Binder design against an NlpC/P60 family protein from Flavobacteriaceae

Target sequence: MYDKPNDLESQPEFSKEETIFTAEQTNYTFRDSIVEYGMNLLGTPYVTAGNGKEGFDCSGYIYFVFQHFDIEVPRSTAGYENFGTEIPIEKVRKGDLLLFLSPTRDAIGHIGIVSAANGNESDFIHATSGSEMKVVITSLSNEGYTRRFVKAIRVL

Starting binder sequence: QKFIPLGSKKDKKTGRYLLVYAIIKEGKKFVDVKIILIMKSGKSTIFKIRFKKKYLKKFEKFLKKLKKKLKKVKEEKLEKVITEEILKFVESLN

In silico complex, binder last:
């Protein structure tokens, strides 16, 4: 049985007068879709209790992204205590959630979506009320987040 | 760029998703669109379309009709139906 060549180029299904249509099989995943959608929201302002395109708080951003894909997640950080499946940080994947302590309370107070999995150096997308006051990407190796890191969870 | 959901369904037994959506990127002269189909099997297809910006409103109407049509299409026929409908759209452009 013959396999296809590994580096196939797409051939257009249609090409006429600068209009092009191609279709191709790919390794694109549901996790890629969620993260790409979340990345499209970079720069959106932080707004207390926000969960819409005008602005988000941290859990509102998570809620907005996952609701777009019809995935139920808690609206508040408090709802995350017993939510999802805990994953060792070394085994996180794109689309998993990182949970952090509040800076001032002994409780979960912040959440981000893994955008690039790299164990304890993973990147995550989040809406932060810190100096940035918007949706940004941060590394888990950032000292303030490393210190407050509680666990990673999988909801997909 | 703009994300437009075209359909989703979770397989309650396996937890896997069927997902169809479009990403529209509006440039200066052209619109680039990706329609992504992710099947419950894990197989995925990306349909890439480029057309002149003047056809964007026509394309948005096409997407609304496509969304309605896909609700009635069995998963195993989605790739074929999406291909055929996109071909009809692009062939309708002068």
């Amino acid at each position: 049985m013959y396999d296809k060549p590994n580096d196939l180029e797409s051939q257009p299904e249609f090409s006429k007068e600068e209009t092009i249509f191609t279709a191709e099989q790919t390794n694109y995943t549901f996790r890629d879709s969620i993260v790409e959608y979340g990345m499209n929201l970079l720069g959106t302002p932080y707004v207390t209790a926000g969960n819409g395109k005008e602005g988000f708080d941290c859990s509102g951003y998570i809620y907005f992204v996952f609701q777009h894909f019809d995935i139920e997640v808690p609206r508040s950080t408090a709802g995350y205590e017993n939510f999802g499946t805990e994953i060792p940080i070394e085994k996180v994947r794109k689309g998993d959630l990182l949970l952090f302590l509040s800076p001032t309370r002994d409780a979960i107070g912040h959440i981000g979506i893994v955008s690039a999995a790299n164990g304890n150096e993973s990147d995550f997308i989040h809406a932060t009320s810190g100096s940035e006051m918007k949706v940004v990407i941060t590394s888990l190796s950032n000292e303030g987040y490393t210190r407050r890191f509680v666990k990673a969870i999988r909801v997909l | 760029q703009k994300f437009i959901p075209l359909g989703s369904k979770k397989d309650k037994k396996t937890g896997r998703y069927l997902l169809v959506y479009a990403i529209i990127k509006e440039g200066k002269k052209f619109v680039d669109v990706k329609i992504i189909l992710i099947m419950k099997s894990g197989k995925s297809t990306i349909f890439k379309i480029r057309f002149k910006k003047k056809y964007l409103k026509k394309f948005e109407k096409f997407l609304k009709k496509l969304k309605k049509k896909l609700k009635k299409v069995k998963e195993e026929k989605l790739e074929k139906v999406i291909t055929e409908e996109i071909l009809k759209f692009v062939e309708s452009l002068n």

Every structure and every effect on binding described here is a computed prediction, not a measurement.

Trial 1. Problem: Binder F3, in strand 1, rests against the target's helical E36, Y37 and N40, while binder F30, in strand 3, meets target E18. Is binding lost with F3I and F30P? Solution: Yes, predicted binding declines sharply. I3 touches target Y37 and H68, and P30 makes no lasting contact. Removing the broad ring at position 3 could be costly, as could proline, which suits strands poorly.

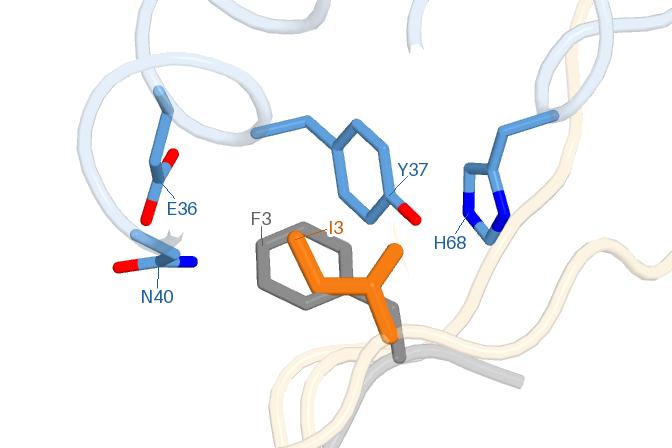
F3I beside target E36, Y37, N40 and H68, with the old side chain gray, the new one orange and target residues blue. Dashes in these pictures mark polar contacts in a single prediction; only those that persist from model to model count as bonds in the text.

Trial 2. Problem: Binder I23, in strand 2, grazes target E36, and binder F30 lies against target E18. Would I23V with F30W be expected to raise or lower binding? Solution: Neither; it would likely stay about the same. V23 and W30 keep those contacts, though binder K52 loses its salt bridge to E18. Both swaps preserve side-chain character, which may explain the tolerance.

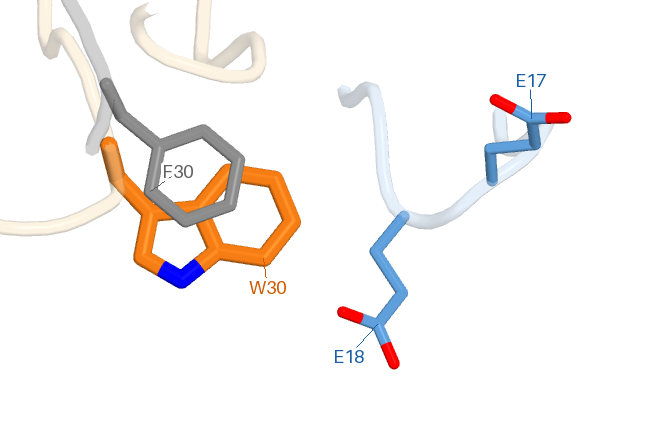
F30W with target E17 and E18.

Trial 3. Problem: Binder Y21, in strand 2, touches and hydrogen-bonds to target S33. Is the Y21H variant's binding stronger or weaker? Solution: Much stronger, by prediction, and it becomes the baseline. H21 gives up S33 and settles against target F69. A smaller ring that can still hydrogen-bond probably fits better between these helical residues.

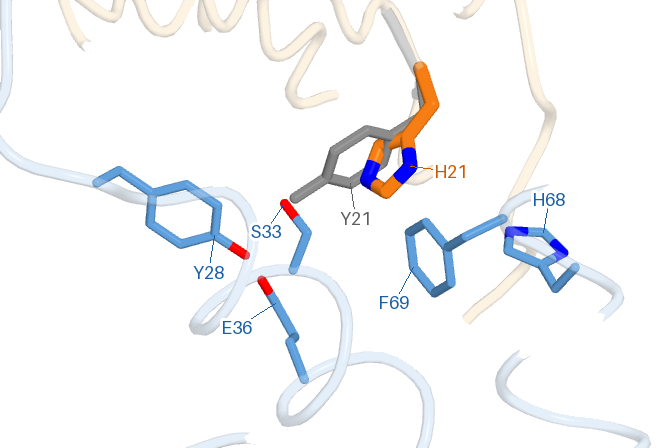
Y21H among target Y28, S33, E36, H68 and F69.

Trial 4. Problem: Binder S8, in strand 1, hydrogen-bonds to target D70, and binder K48, in strand 4, pairs backbones with target T22. Is binding lost with S8T and K48H? Solution: No, the model shows a gain, and both swaps join the baseline. T8 lies against target F30 and F69, H48 keeps the pairing, and binder Y17 reaches target L156. Threonine's extra methyl may suit the aromatic patch, but neither swap is tested alone.

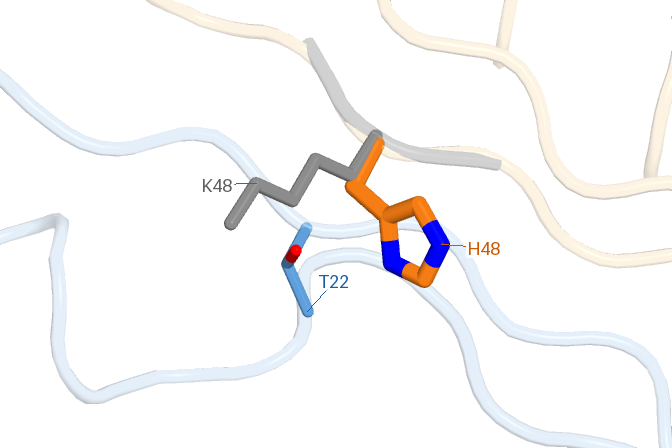
K48H with target T22.

Trial 5. Problem: Binder R16 and M39, in strands 2 and 3, have no stable contact with the target. Would R16E with M39L be expected to raise or lower binding? Solution: Neither; the prediction hardly moves. The new residues also stay clear of the target, which is presumably why even a charge reversal is tolerated.

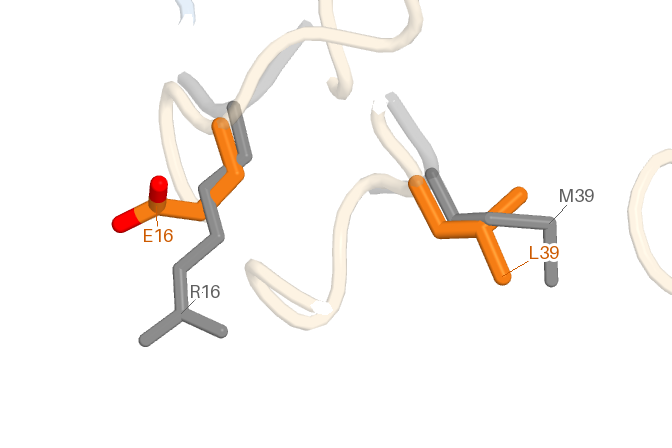
R16E and M39L, with no target residue near enough to draw.

Trial 6. Problem: Binder L18, in strand 2, and K40, in a loop, make no lasting target contact. With L18F and K40R, is binding stronger or weaker? Solution: Weaker, as modelled. Neither new residue engages the target, so the contacts do not explain the decline.

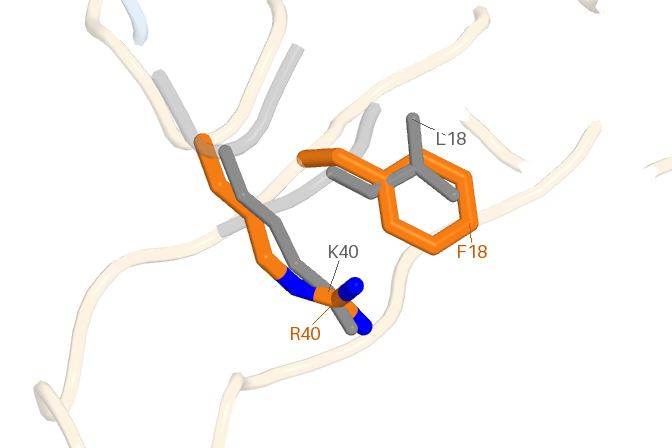
L18F and K40R, with no target residue within drawing range.

Trial 7. Problem: Binder I4, in strand 1, brushes target H68, and binder I23 brushes target E36. Is binding lost with I4P and I23H? Solution: Yes, computed binding declines. H23 touches and hydrogen-bonds to E36, and binder F3 and T8 add hydrogen bonds. However, P4 loses contact, and binder H21 loses a hydrogen bond it makes to H68 in the baseline. Proline may distort the strand, or H23 may unsettle nearby H21.

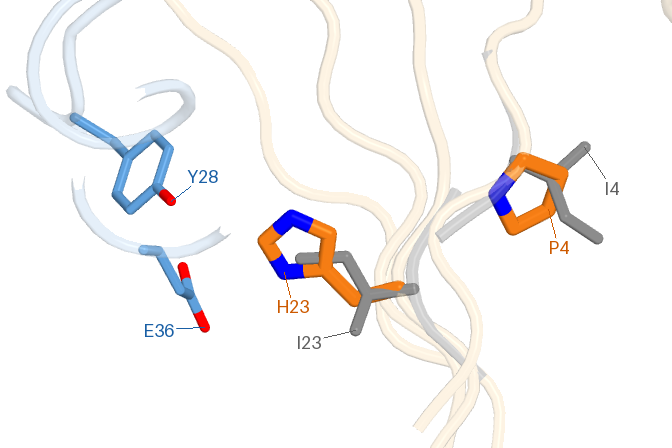
I23H and I4P, with target Y28 and E36.

Trial 8. Problem: Binder P5, in strand 1, leans on target H68, and binder E91, in helix 2, on target F14. Would P5Q with E91F be expected to raise or lower binding? Solution: Raise it, most likely, and both swaps enter the baseline. Q5 still touches H68 and hydrogen-bonds to its backbone and to target D70. Binder T8 shifts from target F69 toward D70, while F91 has no stable contact. Glutamine's amide is a plausible source of the gain, though the pair is never separated.

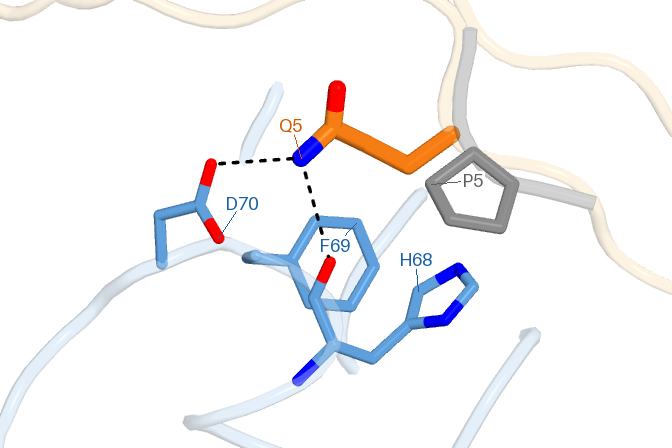
P5Q with target H68, F69 and D70.

Trial 9. Problem: Binder I46, in strand 4, pairs backbones with target E24 and touches T26 and Y28. Binder L87, in helix 2, covers target F21. With I46L and L87P, is binding stronger or weaker? Solution: Neither; it is predicted to be about equal. L46 loses Y28 but keeps the rest. P87 still meets F21, although binder T83 no longer does. The surviving pairing and nonpolar contact apparently suffice.

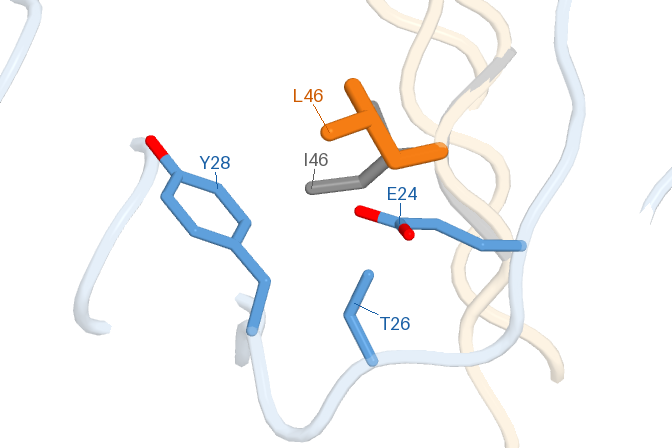
I46L with target E24, T26 and Y28.

Trial 10. Problem: Binder T45, in strand 4, only skims target A23, E24 and Q25. Is binding lost with T45I? Solution: No, it is preserved in the model. I45 skims the same residues. Both side chains are beta-branched and suit a strand, and the hydroxyl seems dispensable.

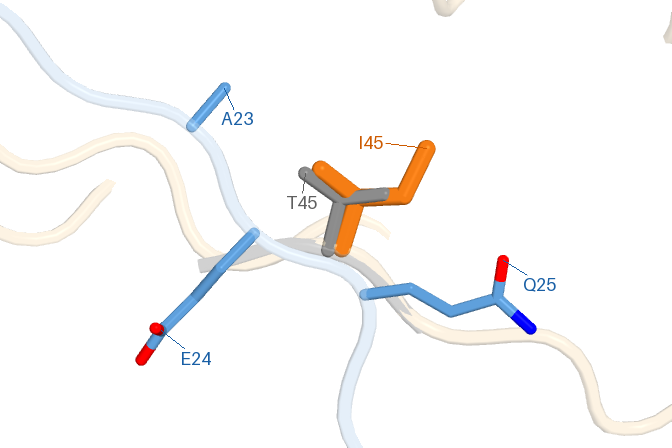
T45I with target A23, E24 and Q25.

Trial 11. Problem: Binder Y17, in strand 2, lies against target F30, I71 and L156, and binder H48 pairs backbones with target T22. Would Y17R with H48S be expected to raise or lower binding? Solution: Neither; little change is likely. R17 keeps F30 and I71, perhaps through its long aliphatic stem, but loses L156. S48 keeps the pairing, as lysine and histidine do, suggesting that the backbone matters most there.

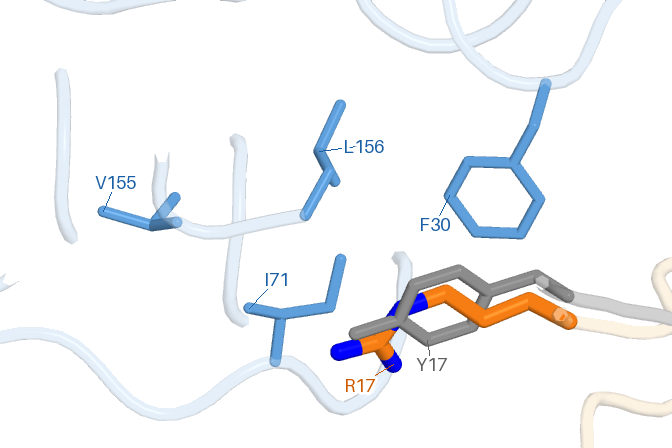
Y17R with target F30, I71, V155 and L156.

Trial 12. Problem: Binder F3 spans target E36, Y37 and N40, and binder L19, in strand 2, nestles against target F30 and F69. With F3S and L19Y, is binding stronger or weaker? Solution: Far weaker, the model predicts. Y19 keeps its partners. S3 retains only Y37 and adds a hydrogen bond to target H68, while binder H21 loses its hold on H68 and Q5 its packing there. Together with trial 1, this suggests that the ring at position 3 matters, although the bulkier Y19 may contribute.

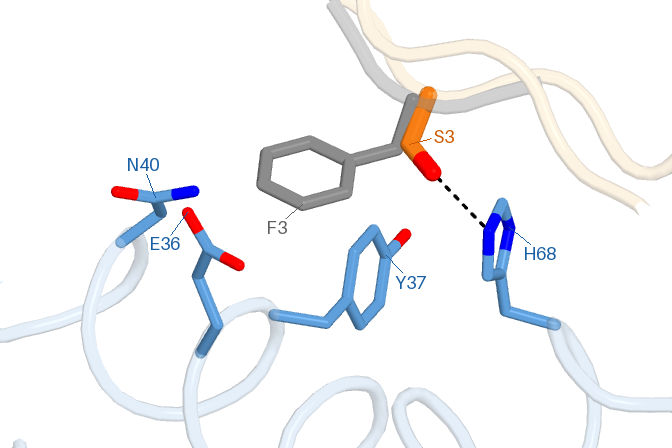
F3S with target E36, Y37, N40 and H68.

Trial 13. Problem: Binder H21 hydrogen-bonds to target H68 and touches both H68 and F69. Binder K52, in strand 4, grazes target E17 and E18. Is binding lost with H21K and K52V? Solution: Yes, predicted binding falls steeply. V52 grazes the same residues, but K21 only hydrogen-bonds to target S33, and binder Q5 and T8 lose target D70. Lysine, like the original tyrosine, meets S33 instead of H68 and F69, so losing histidine is the likelier cause, though K52V may add to it.

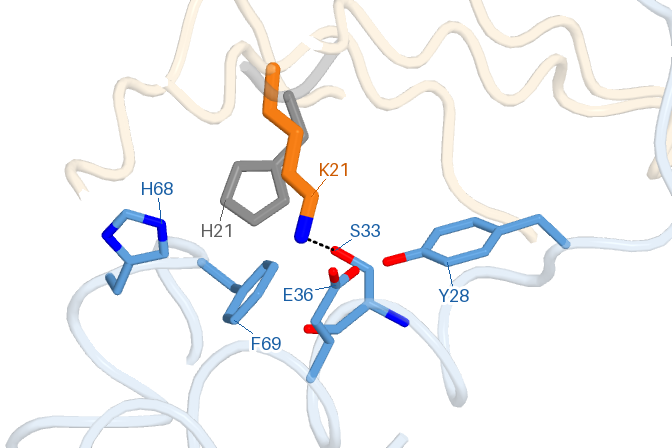
H21K among target Y28, S33, E36, H68 and F69.

Trial 14. Problem: Binder Q1, at the chain's start, lightly touches target E36 and N40. Would Q1L be expected to raise or lower binding? Solution: Neither; it would likely remain level. L1 rests on N40, but a contact at a presumably mobile terminus seems to add little.

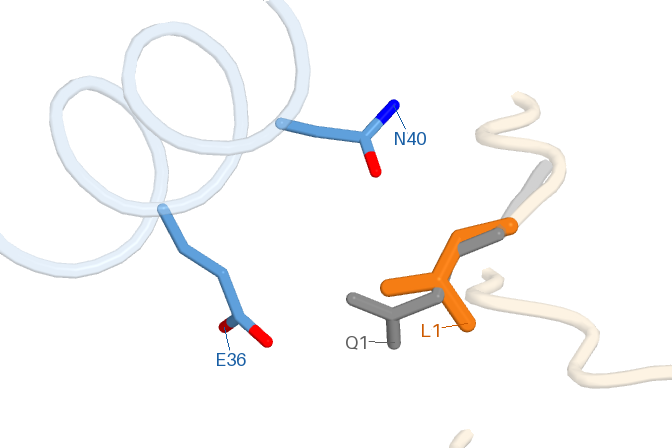
Q1L with target E36 and N40.

Trial 15. Problem: Binder K54, in a loop, has no lasting target contact, and the terminal N94 touches target K16. With K54R and N94Q, is binding stronger or weaker? Solution: Neither; computed binding is about equal. R54 forms a salt bridge with target E17, while Q94 loses contact. These peripheral changes may cancel, or both may be minor.

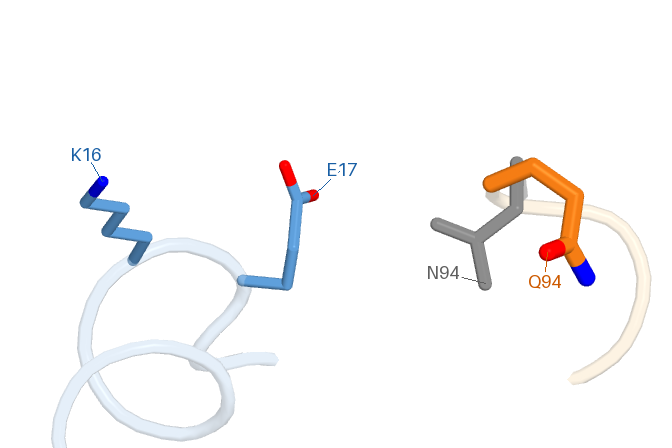
N94Q with target K16 and E17.

The best design is the baseline from trial 8, carrying P5Q, S8T, Y21H, K48H and E91F. It has a confidently modelled interface and is predicted to bind far better than the start.

Final binder sequence: QKFIQLGTKKDKKTGRYLLVHAIIKEGKKFVDVKIILIMKSGKSTIFHIRFKKKYLKKFEKFLKKLKKKLKKVKEEKLEKVITEEILKFVFSLN

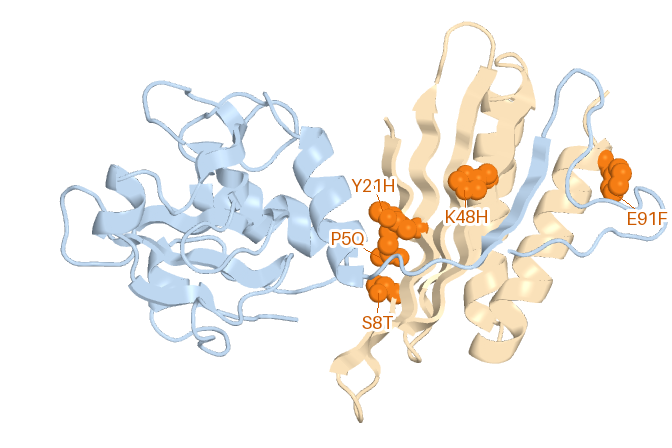
The final complex, with the target pale blue, the binder pale orange and side chains that differ from the start as orange spheres.

The predictions favor a binder that pairs with the target's backbone at I20, T22, E24 and T26, through binder positions 50, 48, 46 and 44. Side chains can vary at 45, 46 and 48. Binder F47, T83, I86 and L87 cover target F21 with largely nonpolar surface, and V90 meets target F14.

At the target's helices, the predictions favor histidine at binder position 21, against H68 and F69; Y21H is the only gain traced to a single swap. They also appear to favor phenylalanine at 3, across target E36, Y37 and N40, and glutamine at 5, hydrogen-bonding to target H68 and D70. Binder L19 and a large residue at 17 supply packing against target F30.

The changes to avoid are tyrosine or lysine at binder position 21, smaller residues at 3, and proline at strand positions 4 and 30, although all but tyrosine are judged from paired swaps. Extra contacts at the margins bring little predicted benefit.